# Designing a minibinder against a RelE/ParE toxin

A phenylalanine at the start of a loop is the landmark of this site on a type II toxin-antitoxin system RelE/ParE family toxin from Balneolaceae. The binder was a helical miniprotein of 84 residues. All structures here were modelled, and every statement about binding is a prediction drawn from those models rather than a measurement.

Target sequence: MAEKLPVIWSRESSAKVEEIKAYLLEEWSKKEVESFLKELKSFEDRIELFPKLYPASQKRSNMRKAVITKQQSVIYQVLESTIQIVTILDNRQDN

Starting binder sequence: MSKKETELYLSIGLAAISAAREAFEEGFPEEVFEDNEEDFVRALVLAFGLSEERARYLYRYGREKDAEAVLKELERIAEKKIAE

Predicted complex (target, then binder):
């Protein structure tokens, strides 16, 4: 069985999570916050086991983009011994 | 196997299908496909119980011959797994 790589959240990505949680709670409900966190945890669990599941960007080598919800994509990179969550992109242009 | 583990494995399989669709549609260079292939194969084995040989065949056939046929077959496999 493959060894898990630890997932490290940058300060920017952690701040983005809190911003999205606040938005969802304000504009929607606690259920939407819980759903987002569940999807994020599920994503985290997937990449710990399958770090290269999502293709690397042709424009930014070492960067990978994973669509986790209709509104959010995670940008991450696979390093020798860790997975670094760089940021979260938020597509709420169509509010 | 726990319900939580079952949900995780299914989510891995669904993510693999989504990633493969993006890869097939972009027409990535060979190096990118080689980089993704092993995790794709392992994901299908784990999530859907396919053999490594079959998962690798589907990935390569989708890349080289008919991406939509492979994606349709994978979605059908996933639908059956969900129904279980």
């Amino acid at each position: 069985m493959a060894e898990k790589l630890p997932v490290i959240w940058s300060r920017e990505s952690s701040a983005k999570v809190e911003e999205i949680k606040a938005y969802l709670l304000e504009e929607w409900s606690k259920k939407e916050v819980e759903s987002f966190l569940k999807e994020l945890k599920s994503f985290e669990d997937r990449i710990e086991l399958f770090p290269k599941l999502y293709p690397a960007s042709q424009k930014r080598s070492n960067m990978r983009k994973a669509v986790i919800t209709k509104q959010q994509s995670v940008i991450y990179q696979v390093l020798e011994s860790t997975i670094q969550i760089v940021t979260i992109l938020d597509n709420r242009q169509d509010n | 196997m726990s319900k939580k583990e079952t949900e995780l494995y299914l989510s891995i399989g669904l993510a693999a299908i989504s990633a493969a669709r993006e890869a097939f549609e972009e027409g990535f260079p060979e190096e990118v496909f080689e980089d993704n292939e092993e995790d794709f194969v392992r994901a299908l084995v784990l999530a859907f119980g396919l053999s490594e040989e079959r998962a690798r065949y589907l990935y390569r056939y989708g890349r080289e011959k008919d991406a939509e046929a492979v994606l349709k077959e994978l979605e059908r496999i996933a639908e059956k797994k969900i129904a279980e």

On the target, a helix bearing Asp45, Arg46 and Leu49 led into the loop from Phe50 to Gln58, with a strand carrying Arg64 and Val67 alongside. Each design was made from the running best and compared with it.

## The first helix and its neighbours

Benchmarked against the starting binder, S11L ranked lower for predicted binding. Ser11, in the binder's first helix, had only grazed target Ser42 and Arg46. With leucine, no reliable complex could be modelled, perhaps because a larger, nonpolar side chain suited this polar edge poorly.

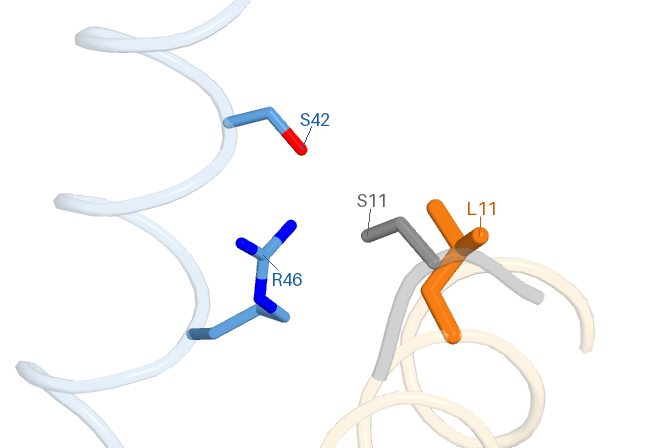
S11L is shown near target Ser42 and Arg46, with the old side chain gray, the new one orange and target residues blue. Here and below, any dashes link polar atoms that lie close in one sampled model; the text counts only contacts that most of the models share.

The design with I12L and A43I was predicted to bind more weakly than the running best. Binder position 12 still lay against target Arg46 and Phe50, and position 43, in the second helix, against Phe50. However, binder Leu8 moved from target Asp45 to Leu49, and binder Arg42 lost its hydrogen bond to the Leu49 backbone. The altered shapes may have shifted the helices.

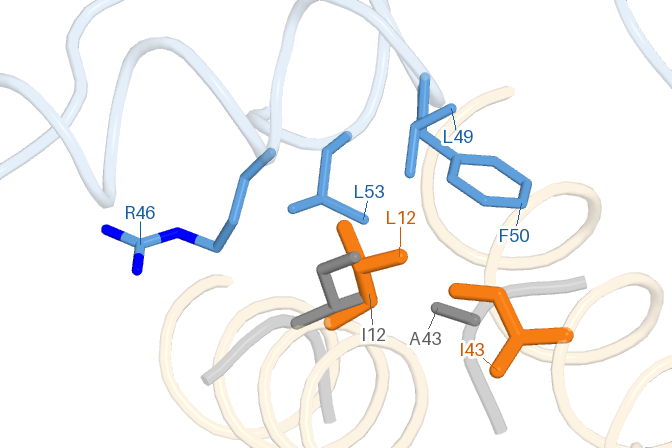
I12L and A43I are shown with target Arg46, Leu49, Phe50 and Leu53.

For A19N, the predicted change in binding was an increase. Ala19, in the binder's first helix, had rested on target Tyr54. Asparagine kept that contact, reached target Val67 and hydrogen-bonded to its backbone. A short amide suits an exposed strand backbone, which probably explains the gain. A19N was carried forward.

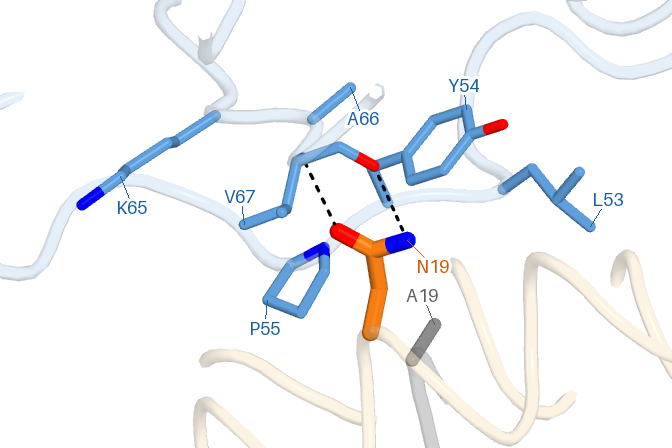
A19N is shown among target Leu53, Tyr54, Pro55 and Val67.

Swapping in S11G and P29E left a far weaker predicted binder. Binder Ser11 had brushed target Arg46, and Pro29, in the loop between the helices, had met target Gln58. No dependable pose emerged. Glycine in a helix and the loss of a loop proline can both add flexibility, so either might have been responsible.

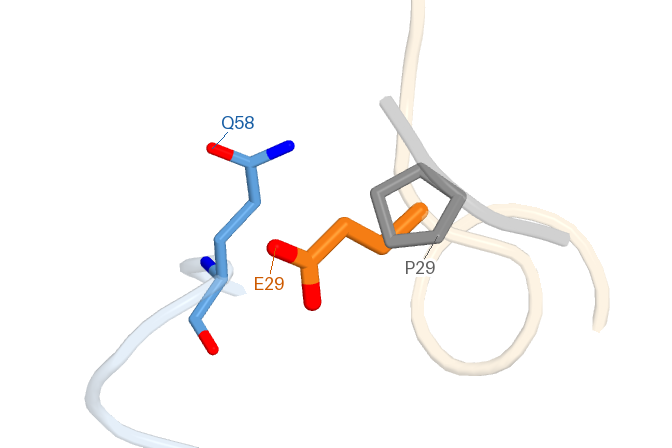
P29E is shown beside target Gln58, with the variant laid onto the earlier design's pose.

The design combining A15E, D35N and F40Q was predicted to bind far more loosely. Binder Ala15 had sat against target Arg46 and Tyr54, Asp35 had formed a salt bridge with target Arg64, and Phe40 had skimmed target Leu53. The model gave no trustworthy complex. Crowding at 15, lost charge at 35 and poorer packing at 40 were all plausible causes.

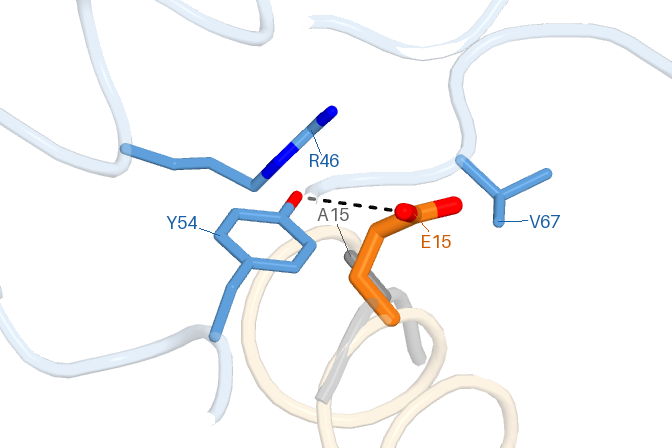
A15E is shown with target Arg46, Tyr54 and Val67.

## The second helix and the loop around Lys52

With D35E, the modelled interaction was disfavoured. The longer acid, in the binder's second helix, kept the salt bridge to target Arg64 and added one to Lys52. Yet binder Asn19, Pro29 and Asn36 lost their packing on target Val67, Gln58 and Tyr54, respectively. The new ion pair may have cost fit elsewhere.

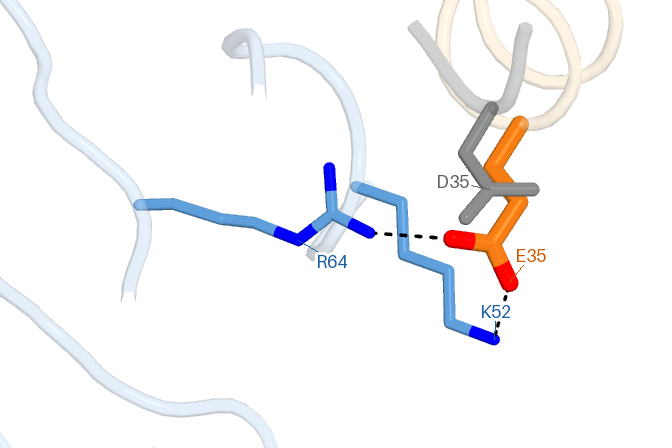
D35E is shown with target Lys52 and Arg64.

Benchmarked against the running best, D35E with D39E ranked far higher for predicted binding. Binder Glu35 again paired with target Lys52 and Arg64. Glu39, like the aspartate before it, lay against target Phe50, Lys52 and Leu53. It kept the hydrogen bond to the Lys52 backbone but lost that to Leu53, while binder Asn36 gained bonds to the Lys52 and Tyr54 backbone.

Since D35E alone had scored worse, D39E made the difference, either itself or in partnership with Glu35. Its extra length may have let the helix settle better along the loop. Both replacements were kept.

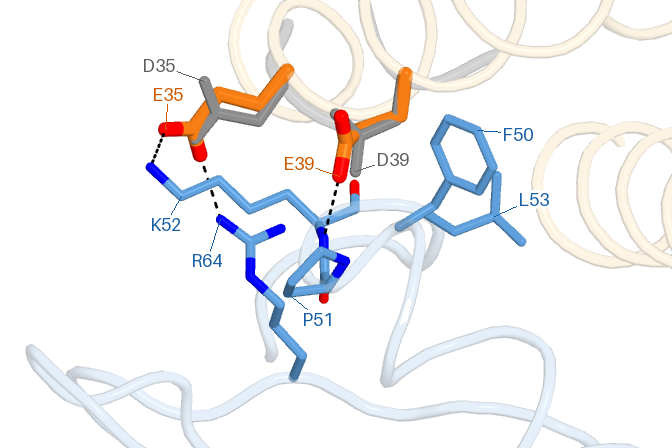
D35E and D39E are shown with target Phe50, Lys52, Leu53 and Arg64.

## The face against Phe50, Leu53 and Tyr54

Predicted binding for A16G, F40Y and L46Y together was far weaker. Binder Ala16 had packed against target Leu53, which glycine scarcely reached. Position 40 still only brushed Leu53, and position 46 moved from target Met1 to Phe50. Binder Tyr9 lost Phe50 and Asn19 lost Val67, suggesting a disturbance beyond the replaced residues.

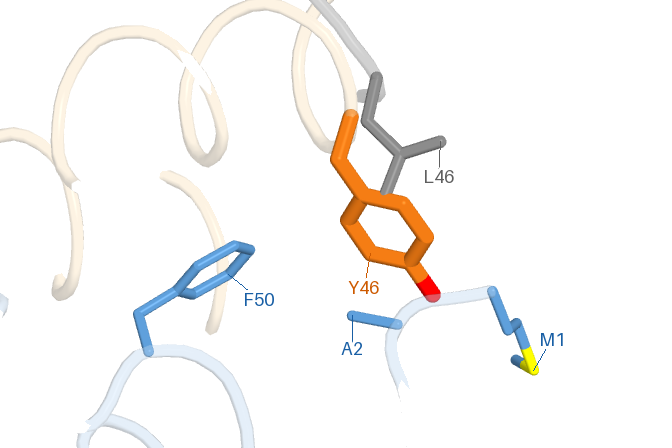
L46Y is shown with target Met1, Ala2 and Phe50.

For N19F, the predicted change was a large decrease in binding. The binder's asparagine had touched target Tyr54 and bonded to the Val67 backbone, whereas phenylalanine lay against Pro55 instead. Binder Ala15 and Ala16 also lost their packing. The ring could not hydrogen-bond and was probably too bulky to let the helix sit close.

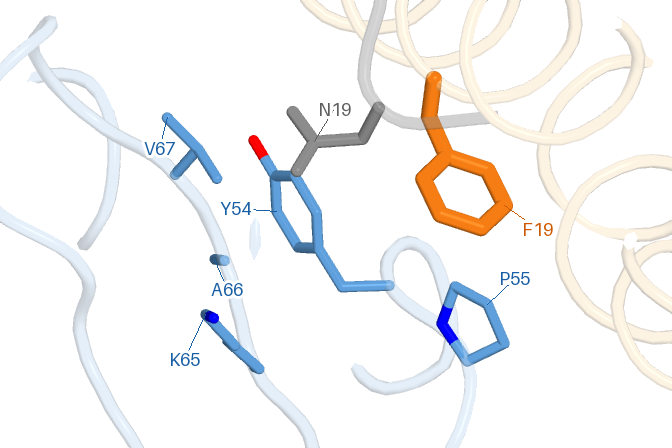
N19F is shown among target Tyr54, Pro55 and Val67.

## Contacts along the two helices

Swapping in L8I made the binder far weaker in the prediction. Leu8, early in the first helix, had packed against target Asp45, while isoleucine made only glancing contact with Leu49. Isoleucine branches closer to the backbone, which may have compromised its reach despite the identical mass.

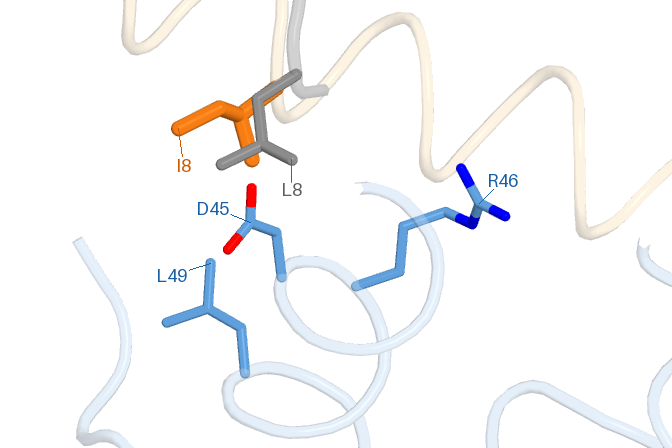
L8I is shown with target Asp45, Arg46 and Leu49.

The design with I12Q and R42W was expected to bind far more loosely. Binder Ile12 had nestled among target Arg46, Phe50 and Leu53, and binder Arg42 had lain against Phe50. No convincing pose remained. A polar amide in this largely nonpolar patch, or a bulky indole beside it, could have disrupted the fit.

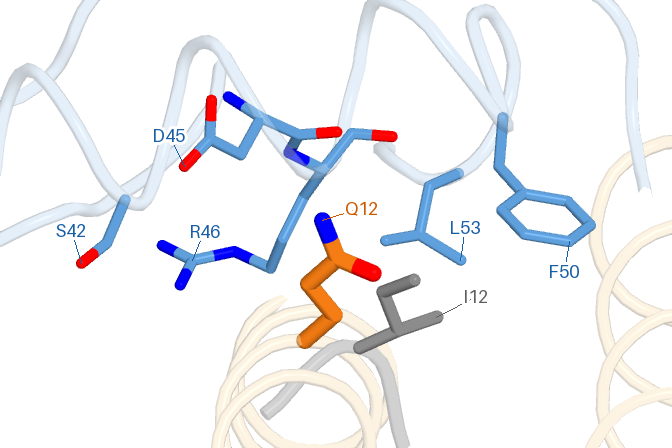
I12Q is shown near target Arg46, Phe50 and Leu53, with the variant laid onto the earlier design's pose.

With S11Q, E22Q and E35Q, the predicted interaction was strongly disfavoured. Binder Ser11 and Glu22 had been marginal neighbours of target Arg46 and Val67, but Glu35 had made salt bridges with target Lys52 and Arg64. The complex could not be placed reliably. Neutralising Glu35 was a likely contributor, although it was not tested alone.

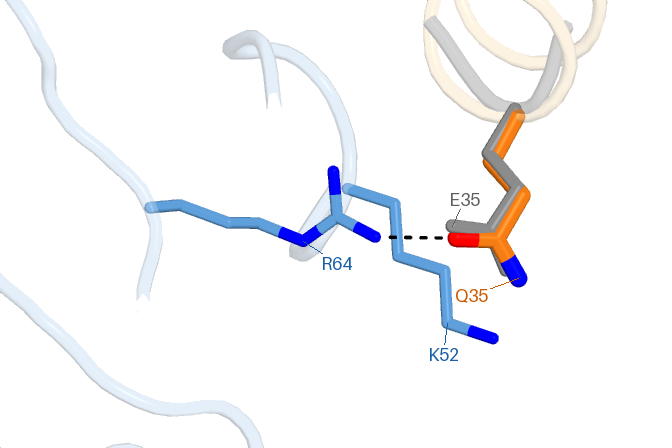
E35Q is shown with target Lys52 and Arg64.

Benchmarked against the running best, A16G with F40Y ranked far lower for predicted binding. Binder Gly16 again hardly reached target Leu53, although Tyr40 now packed on it. The Tyr9 contact with target Phe50 and the Asn19 contact with target Val67 disappeared again. This pair thus sufficed for a large loss without L46Y, perhaps because glycine removed a useful methyl group and loosened the helix.

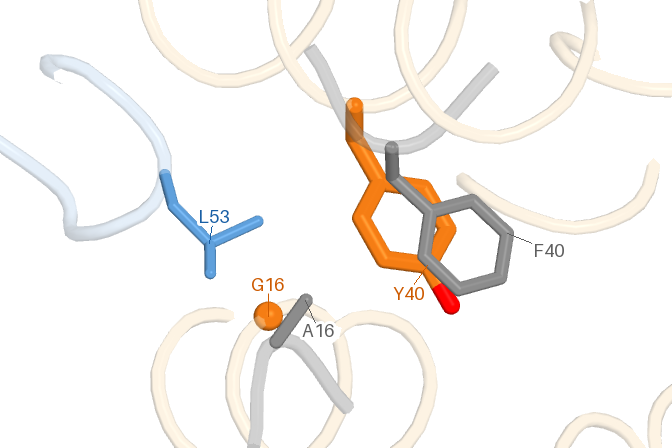
A16G and F40Y are shown with target Leu53.

## The connecting loop and the central contacts

Predicted binding for E26N, F28E and N36A together was stronger than that of the running best. Binder position 26 had no steady target contact before or after. Phe28 had packed on target Pro55 and Gln58, whereas glutamate only grazed Gln58. Ala36 gave up the asparagine's side-chain hydrogen bonds, but still touched target Tyr54 and made a backbone-to-backbone bond with Lys52.

Binder Val32 gained packing and a backbone bond with target Ala56, and Pro29 regained target Gln58. A smaller residue at 36 may have allowed a closer approach, but no replacement could be credited separately. All three were carried forward.

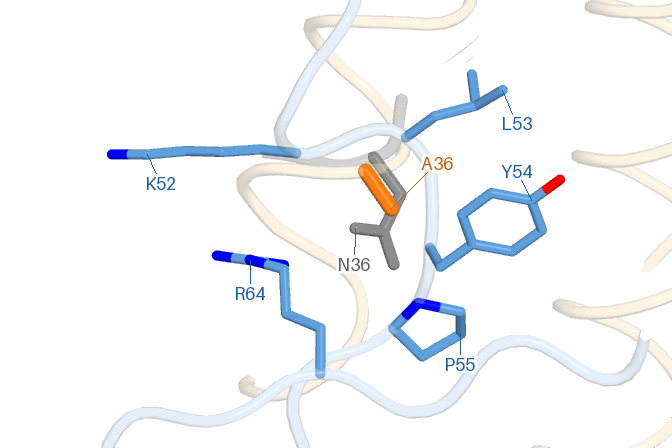
N36A is shown with target Lys52, Leu53, Tyr54 and Pro55.

For A15V with A16D, the predicted change was a steep fall in binding. The binder's alanines had fitted against target Arg46 and Tyr54 at position 15, and Leu53 at position 16. No credible pose was found. Valine may have crowded the interface, and aspartate would have put a charge against a hydrophobic residue.

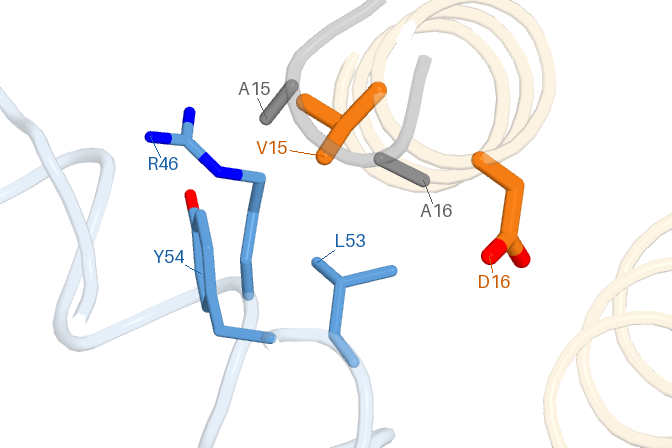
A15V and A16D are shown with target Arg46, Leu53 and Tyr54.

Swapping in I12L, E39G and R42D left a much weaker predicted binder. Binder Leu12 kept the isoleucine's contacts and added target Leu49, while Asp42 still touched target Phe50. Gly39, however, lost the glutamate's packing and its bond to the target Lys52 backbone, and binder Ala36 lost its hold on Lys52 and Tyr54. The changes pointed toward position 39 without isolating it.

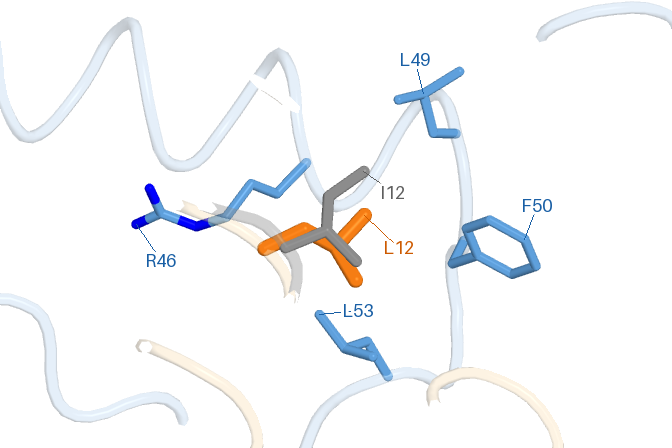
I12L is shown with target Arg46, Leu49, Phe50 and Leu53.

## What this target wants from a binder

The best design overall carried A19N, E26N, F28E, D35E, N36A and D39E. It had a confidently modelled interface and was predicted to bind far better than the start.

Final binder sequence: MSKKETELYLSIGLAAISNAREAFENGEPEEVFEEAEEEFVRALVLAFGLSEERARYLYRYGREKDAEAVLKELERIAEKKIAE

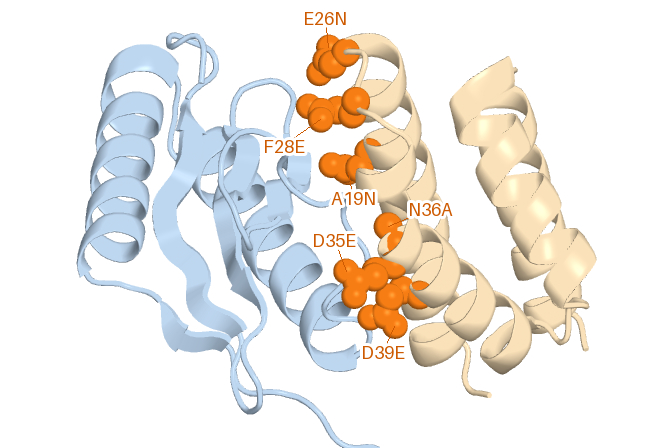
The final complex is shown with the target pale blue, the binder pale orange and side chains that differ from the start as orange spheres.

The predictions favoured close nonpolar packing from the binder's first helix: Leu8 against target Asp45, Ile12 among Arg46, Phe50 and Leu53, and alanines at 15 and 16 against Tyr54 and Leu53. Binder position 19 did best with asparagine, which could bond to the target Val67 backbone.

On the second helix, they favoured glutamates at 35 and 39 together, the former pairing with target Lys52 and Arg64 and the latter lying along the loop. Binder Val32 and Ala36 supplied backbone hydrogen bonds, while Arg42 and Ala43 covered target Phe50.

The clearest things to avoid were isoleucine at binder position 8, phenylalanine at 19 and leucine at 11. Designs with helical glycines, larger residues at 15 or a neutral residue at 35 also fared poorly in the predictions, though always alongside other replacements.